Student: The site on this sensory transduction regulator from Alphaproteobacteria mixes tryptophans and prolines with charged residues. How does a small helical binder cover the greasy parts while suiting the polar ones?

The target sequence is: MTAVSVEHAASTHNPLDILEEIVAANEWAFDRVNEEEMVVEITGRWCDYRLFFMWQSEVSAMQFSCQFDMKVPGPRRVSVSELLGEVNPKLWLGHFDVCPDQATPMFRQTTLLRGARGASSEQLEDLVDIALAECERFYPAFQFVIWGGKTAQEAVAAAILDTVGEA

The starting minibinder is: SEELERVRREVIRALQRLMDRVFARPPGSGEGRRVDAAFEAGYAEFLRVKEDEEGLRRLLAAVRAV

Folding the sequences together gives this model.
């Protein structure tokens, strides 16, 4: 199968520039670390989430993560890995992971922008909204495993039962 | 409410710090066992009162006192 060649932009606009406008308009605390990195802090129901945005200009991709204010102690690492296997198939966008450096649960999503002029504000807003919603939805499951010692299956069942009427 | 959510976050942070103290000590130490028991009791109470602002305030004070 051969794709038809079409005209496309010479380079993709850095989405963090638009993101900075969105973050400022929402009055969220943020730090534009450099041209390719931004950190945003957003207060949720359970914790203050730290959102990391990394622009990979060479491949026109934006890496995103939203980290919980929570740590996974060593004895819980396998149980949390099992929890990822139970939760991730239920997500329609992104996935949960554990940050290796901080042992912190996080939601991750990479957005590919090659061939586009950049990301729209709507795309960036939706990414943030979806990430926060999934983090809010499943934060109790991580608590049940890490703090409560529940199995992954028990934790997901309990978290879903408690929150089903809210969507 | 905003205040309920704020107090709940504070209780969660306090419980997290309690758990961190368990892992800062040798396994099976007397202090570690005492703090772990306090954490278990605190988390059980948290699940009971997580939507009750006054219950959360009392729990926060109790957890901080450990």
């Amino acid at each position: 199968m051969t794709a038809v060649s079409v005209e496309h932009a010479a380079s993709t606009h850095n989405p963090l520039d638009i993101l900075e406008e969105i973050v400022a308009a929402n009055e969220w605390a943020f730090d534009r670390v450099n041209e390719e990195e931004m950190v945003v802090e957003i207060t949720g129901r359970w914790c203050d989430y730290r959102l990391f945005f990394m622009w990979q200009s060479e491949v026109s991709a934006m890496q995103f993560s939203c980290q919980f204010d929570m740590k996974v102690p060593g004895p819980r690492r396998v149980s949390v890995s099992e929890l990822l296997g139970e939760v991730n198939p239920k997500l329609w966008l992104g996935h949960f992971d554990v940050c290796p450096d901080q042992a912190t649960p996080m939601f991750r999503q990479t957005t590919l922008l090659r061939g586009a002029r950049g990301a729209s504000s709507e795309q960036l807003e939706d990414l943030v909204d979806i990430a926060l919603a999934e983090c809010e939805r499943f934060y109790p499951a991580f608590q049940f495993v890490i703090w409560g010692g529940k199995t992954a299956q028990e934790a997901v069942a309990a978290a879903i039962l408690d929150t089903v009427g809210e969507a | 409410s905003e205040e309920l959510e704020r107090v709940r976050r504070e209780v969660i942070r306090a419980l997290q710090r309690l758990m961190d103290r368990v892992f800062a000590r040798p396994p099976g130490s007397g202090e570690g066992r005492r703090v772990d028991a306090a954490f278990e009791a605190g988390y059980a109470e948290f699940l009971r009162v997580k939507e009750d602002e006054e219950g959360l305030r009392r729990l926060l004070a109790a957890v901080r006192a450990v």

Tutor: Every structure and outcome here comes from prediction, and none from measurement. At the start, the binder's first helix lies across the target's Trp46 and Trp147 and reaches its Pro73 and Pro75. The second helix also meets Trp147, and a loop lysine pairs with target Asp162.

Student: The first design puts glutamate in place of Arg13, arginine in place of Met19 and phenylalanine in place of Tyr43. On the target, Arg13 pairs with Asp48, Met19 grazes Ile146, and Tyr43 rests on Trp147 and Gly148. What happens?

Tutor: Computed binding is about level, so the start remains the working design. The binder sits differently, with Phe43 against target Trp46, Tyr139, Pro140, Gln143 and Phe144, and the new charged residues making only glancing contact.

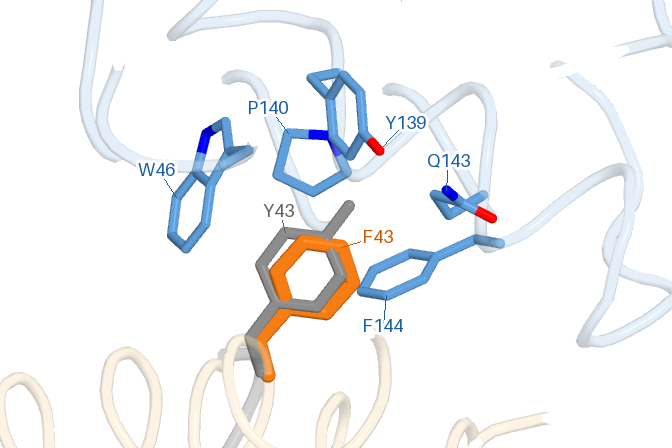
Phenylalanine (orange) in place of Tyr43 (gray), with the old binder laid onto the new pose, near target Trp46, Tyr139 and Phe144 (blue). Each close-up shows one of several predicted models, with close polar atoms joined by dashes; the text follows the consensus of the predictions, so the two can differ.

Student: What about tryptophan in place of Glu5, aspartate in place of Arg8 and glutamate in place of Tyr43? Glu5 and Arg8 lie against target Arg45 and Trp46 respectively, and Tyr43 against Trp147.

Tutor: The predicted effect is negative, and no reliable placement emerges. Putting a carboxylate against the target's tryptophan may be costly, though any of the three could be responsible.

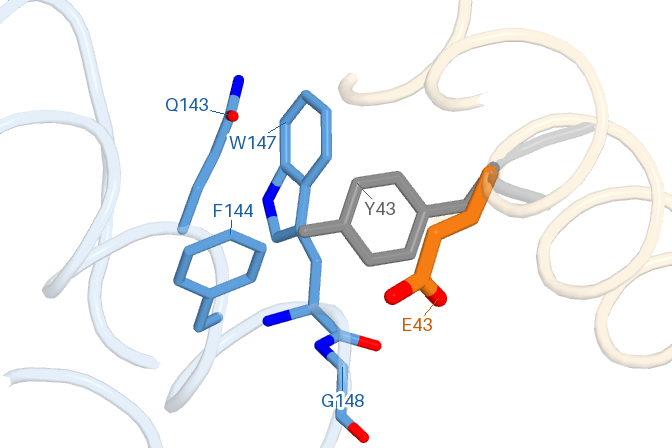
Glutamate in place of Tyr43, laid onto the earlier pose beside target Trp147 and Gly148.

Student: And aspartate in place of Glu5, which leans on target Arg45, with tyrosine in place of Phe46, a second-helix residue that brushes target Gln143?

Tutor: That is computed to be favorable and becomes the working design. Asp5 only skims target Arg45, Tyr46 skims target Trp46 and Gln143, and binder Tyr43 now settles against Gln143. The second helix may sit better, but such light contacts explain little.

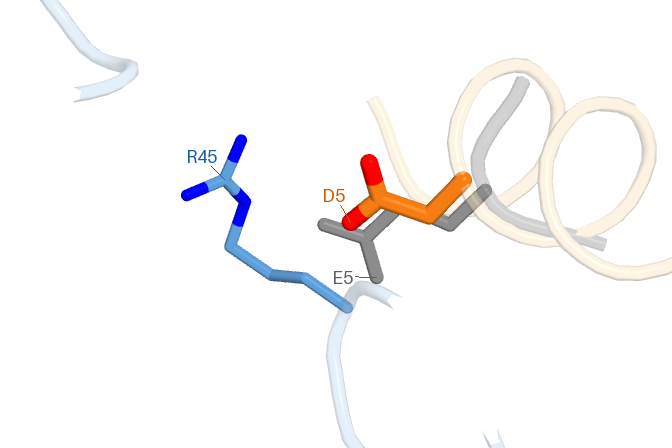
Aspartate in place of Glu5, beside target Arg45.

Student: Next is phenylalanine in place of Met19 and tyrosine in place of Phe23, both on the first helix. Met19 now lies against target Pro73, Ile146 and Trp147, and Phe23 against Pro73 and Pro75.

Tutor: Computed binding goes up, and both substitutions are carried forward. Each keeps its partners, while binder Gln16 gains a hydrogen bond to target Trp147. A rigid ring at 19 plausibly fills this nonpolar patch better than flexible methionine, although Tyr23 may share the credit.

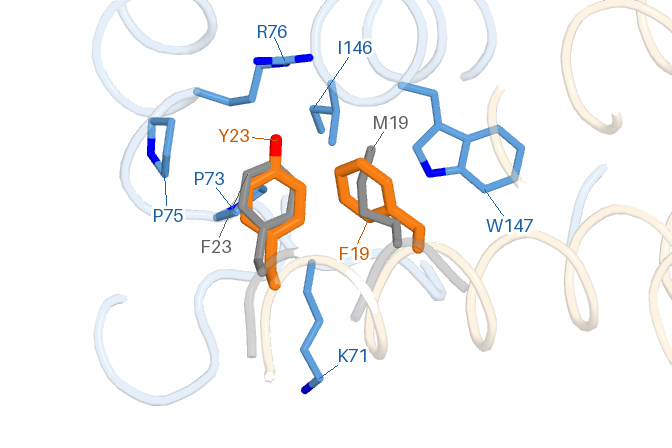
Phenylalanine in place of Met19 and tyrosine in place of Phe23, near target Pro73, Pro75, Ile146 and Trp147.

Student: How about methionine in place of Arg9 and glutamate in place of Asp20? Arg9 runs along target Thr43, Arg45, Trp46 and Cys47 and hydrogen-bonds to the Gly44 backbone. Asp20 hardly reaches target Lys71.

Tutor: The pair is predicted to be very harmful, leaving the binder's position uncertain. Methionine cannot donate arginine's side-chain hydrogen bonds, so losing a hold on that target loop is the likelier cause.

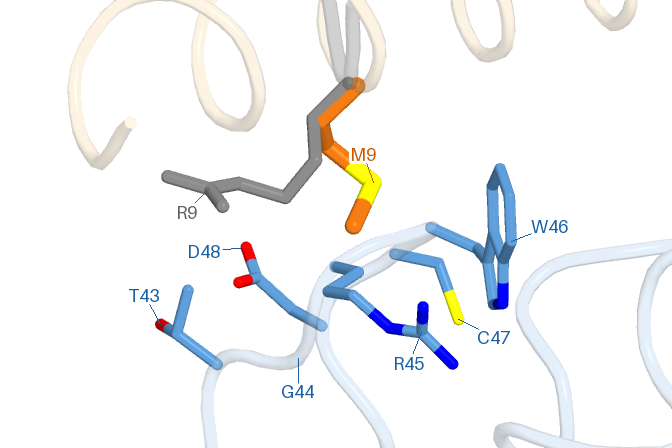
Methionine in place of Arg9, overlaid on the earlier pose along target Thr43 through Asp48.

Student: Take isoleucine in place of Gln16, tyrosine in place of Phe39 and leucine in place of Tyr46. The first two old residues contact target Trp147, while Tyr46 grazes target Trp46 and Gln143.

Tutor: This design is far inferior by the score, with no dependable model of the complex. Isoleucine cannot make glutamine's hydrogen bond, and an added hydroxyl at 39 might fit poorly, but these effects cannot be separated.

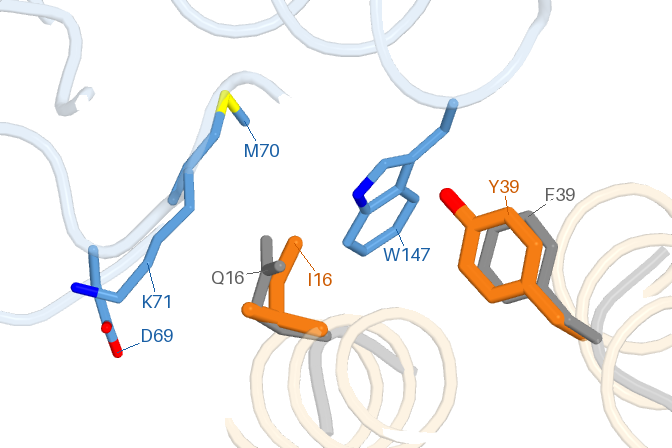
Isoleucine in place of Gln16 and tyrosine in place of Phe39, laid onto the earlier pose near target Met70 and Trp147.

Student: What of glutamine in place of Tyr23, which covers the target's Pro73 and Pro75, and histidine in place of Phe39, which meets its Trp147?

Tutor: They are predicted to be harmless but bring no gain, so the working design stays. Gln23 keeps only Pro73, and His39 still meets Trp147. Binder Gln16 loses its hydrogen bond, and Arg13 a salt bridge to target Asp69. New links may compensate, from binder Tyr43 to the target's Phe144 backbone and from binder Glu51 to target Arg45.

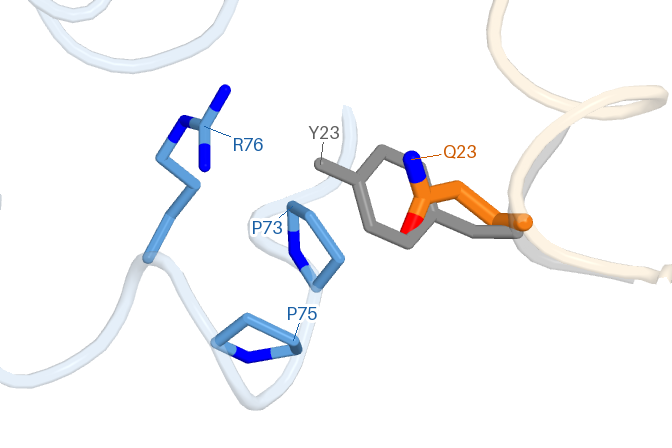
Glutamine in place of Tyr23, near target Pro73, Pro75 and Arg76.

Student: Then comes isoleucine in place of Leu15, glutamine in place of Leu47 and glutamate in place of Lys50. On the target, Leu15 touches Trp147, Leu47 brushes Phe144, and Lys50 pairs with Asp162.

Tutor: Computed binding goes down sharply. The binder shifts, and although Ile15 still reaches Trp147, neither Gln47 nor Glu50 holds a contact. Reversing the charge that faces Asp162 probably contributes, as may losing a nonpolar side chain beside Phe144.

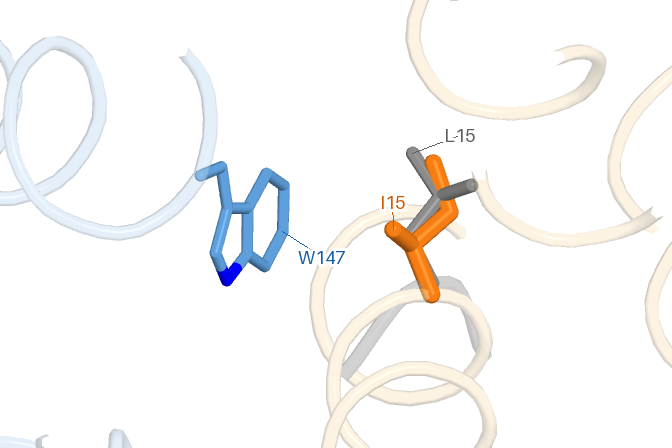
Isoleucine in place of Leu15, beside target Trp147.

Student: And methionine in place of Arg13 with serine in place of Lys50? Arg13 bridges to target Asp48 and Asp69, and Lys50 to Asp162.

Tutor: That is computed to be unfavorable. Neither new residue keeps a lasting contact, though binder Glu51 pairs with target Arg45. The lost salt bridges seem useful, taken together.

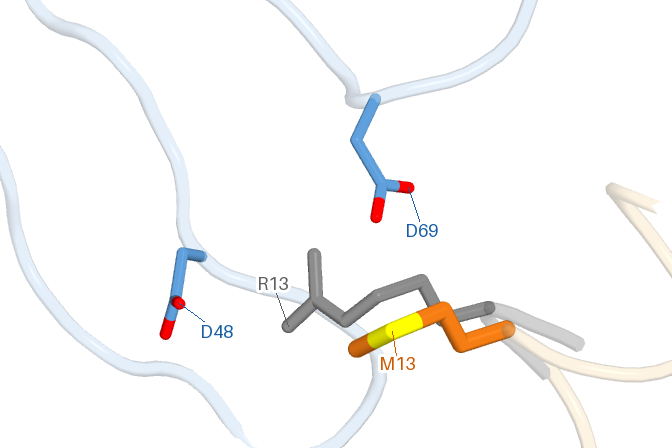
Methionine in place of Arg13, near target Asp48 and Asp69.

Student: Consider glycine in place of Asp5, glutamate in place of Arg13 and phenylalanine in place of Leu15. Their respective target neighbors are Arg45, only faintly, the Asp48 and Asp69 pair, and Trp147.

Tutor: The predicted effect is strongly negative, and the binder has no clear placement. Glycine may loosen the helix, and phenylalanine may crowd Trp147. Glutamate could repel the aspartates, although the first design tolerates it in another pose.

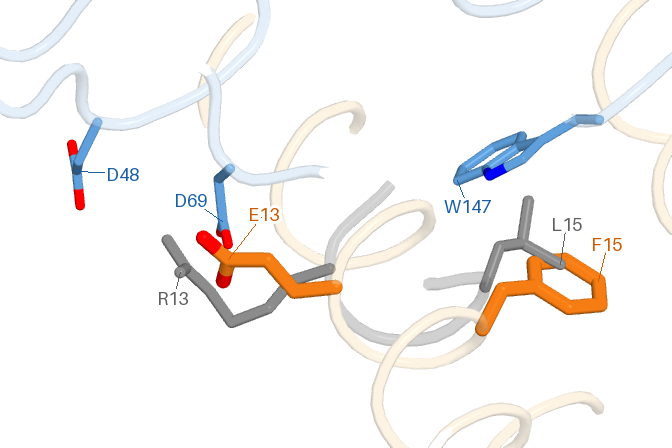
Glutamate in place of Arg13 and phenylalanine in place of Leu15, overlaid on the earlier pose near target Asp48, Asp69 and Trp147.

Student: What follows from tryptophan in place of Ile12 and tyrosine in place of Leu47? Ile12 contacts both Trp46 and Trp147 of the target, while Leu47 just reaches its Phe144.

Tutor: The combination is computed to be highly unfavorable, and no trustworthy pose results. Both side chains grow, and I suspect that an indole is too bulky for the space by the target's tryptophans.

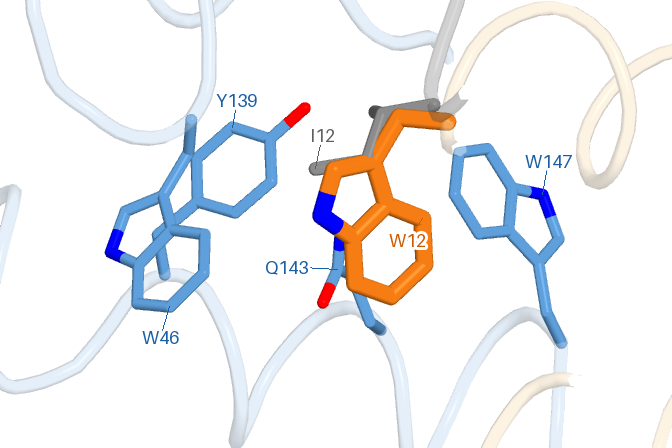
Tryptophan in place of Ile12, among target Trp46, Tyr139, Gln143 and Trp147.

Student: Now threonine in place of Ile12, arginine in place of Phe19 and phenylalanine in place of Tyr43. All three old residues lie against target Trp147.

Tutor: Computed binding drops a long way, and the arrangement is too uncertain to read. A hydroxyl at 12 and a charge at 19 would have to shed water against largely nonpolar partners, which is a plausible penalty.

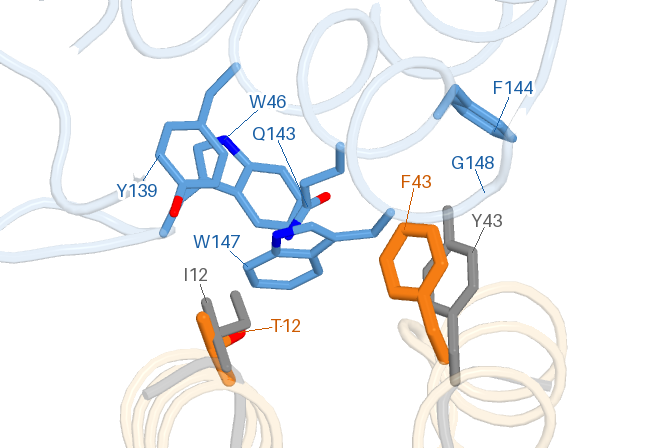
Phenylalanine in place of Tyr43 and threonine in place of Ile12, near target Trp46, Gln143 and Trp147.

Student: What about asparagine in place of Asp5, histidine in place of Gly32 and phenylalanine in place of Tyr43? Asp5 grazes target Arg45, Gly32 in the second helix has no regular partner, and Tyr43 covers target Gln143, Trp147 and Gly148.

Tutor: This is far superior by the score and becomes the working design. All three positions keep their contact patterns, and binder Arg13 loses its bridge to target Asp69, so contacts don't explain the gain. Removing the hydroxyl may ease burial at 43, and replacing glycine may steady the helix.

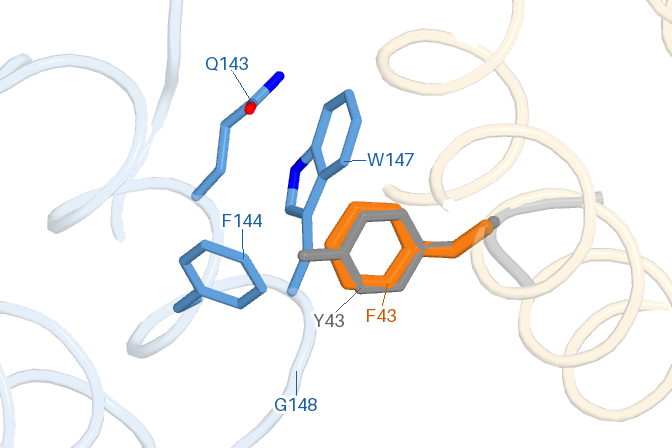
Phenylalanine in place of Tyr43, beside target Gln143, Phe144, Trp147 and Gly148.

Student: Next is lysine in place of Arg9, leucine in place of Phe19 and tryptophan in place of Tyr23. On the target, Arg9 bonds to the Gly44 backbone, Phe19 spans Pro73, Ile146 and Trp147, and Tyr23 covers the prolines.

Tutor: The set is predicted to be harmful. Lys9 gains a salt bridge to target Asp48 but lacks the backbone bond, Leu19 reaches only Trp147, and Trp23 keeps both prolines. The losses at 9 and 19 look the likelier causes.

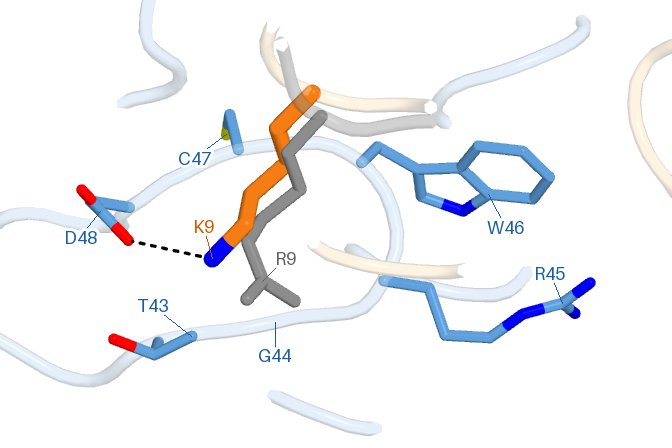
Lysine in place of Arg9, along target Thr43 through Asp48.

Student: And aspartate in place of Asn5, which skims target Arg45, with methionine in place of Leu15, which rests on target Trp147?

Tutor: The predicted effect is large and negative. Both keep their partners, and binder Gln16 adds contact with target Met70, so the contacts offer no clear reason. Leucine's shape or a neutral residue at 5 may matter.

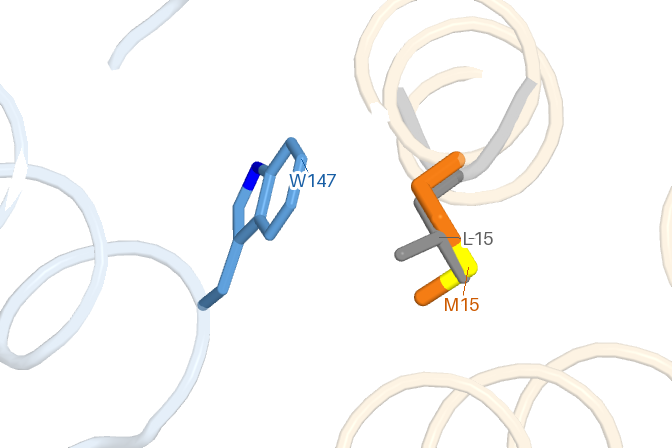
Methionine in place of Leu15, beside target Trp147.

Student: Suppose glycine returns in place of His32, which has no stable target contact, and tyrosine in place of Phe43, which lies on target Gln143, Trp147 and Gly148.

Tutor: That design is inferior by the score, with the same contacts at both positions. Since Asn5 stays, His32, Phe43 or both apparently contribute to the earlier gain.

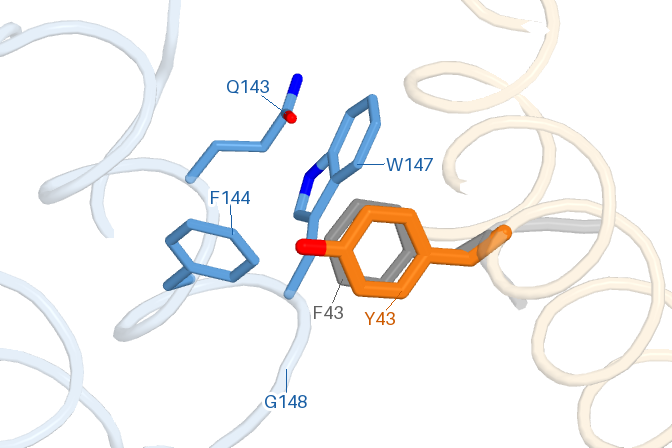
Tyrosine in place of Phe43, beside target Gln143, Trp147 and Gly148.

Student: How about methionine in place of Ile12, by the target's Trp46 and Trp147, and isoleucine in place of Tyr23, on its Pro73 and Pro75?

Tutor: Computed binding goes down steeply, with no convincing placement. Compact isoleucine may fit position 12 especially well, but the ring at 23 is lost too, so the blame is uncertain.

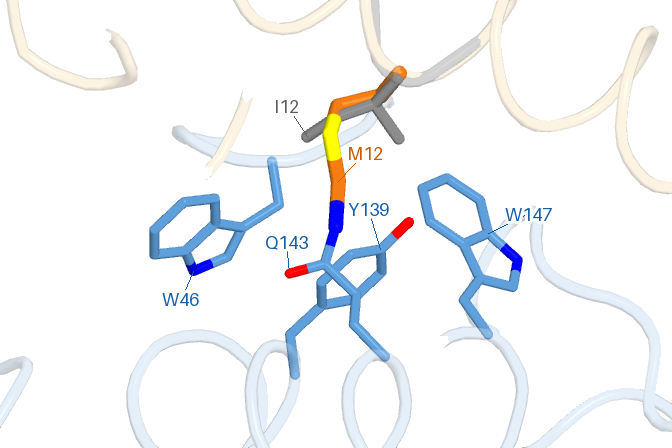
Methionine in place of Ile12, among target Trp46, Tyr139, Gln143 and Trp147.

Student: Which design ranks highest overall?

Tutor: The one carrying Asn5, Phe19, Tyr23, His32, Phe43 and Tyr46. Its predicted binding is far better than the start's, and its interface is modelled with confidence.

Its sequence is: SEELNRVRREVIRALQRLFDRVYARPPGSGEHRRVDAAFEAGFAEYLRVKEDEEGLRRLLAAVRAV

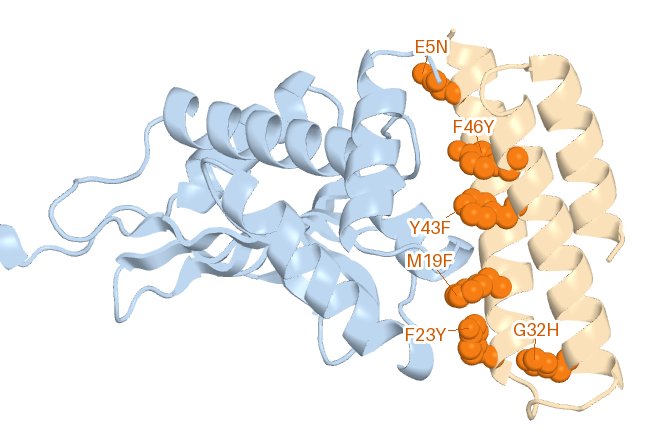
The whole final complex, with the target pale blue, the binder pale orange and side chains that differ from the start as orange spheres.

Student: So what does this target want from a binder?

Tutor: The predictions favor surrounding target Trp147 with aliphatic Ile12 and Leu15, polar Gln16, and phenylalanines at 19, 39 and 43. Binder Arg8 and Ile12 cover target Trp46, and Leu47 meets target Phe144. An aromatic ring at 23 suits the target's prolines, although glutamine there with histidine at 39 is tolerated. Around this core, they favor arginine at 9 for the target's Gly44 backbone, and positive charges at 13 and 50 for its Asp48 and Asp162. Asn5 and His32 accompany the best result without a clear interface role.

The predictions disfavor designs that replace Arg9, Ile12 or Leu15, even conservatively, or that strip the positive charges from both 13 and 50. Charges at 19 or 43 bring no predicted gain and mostly accompany losses. Because the substitutions come in groups, each single-position preference remains an inference.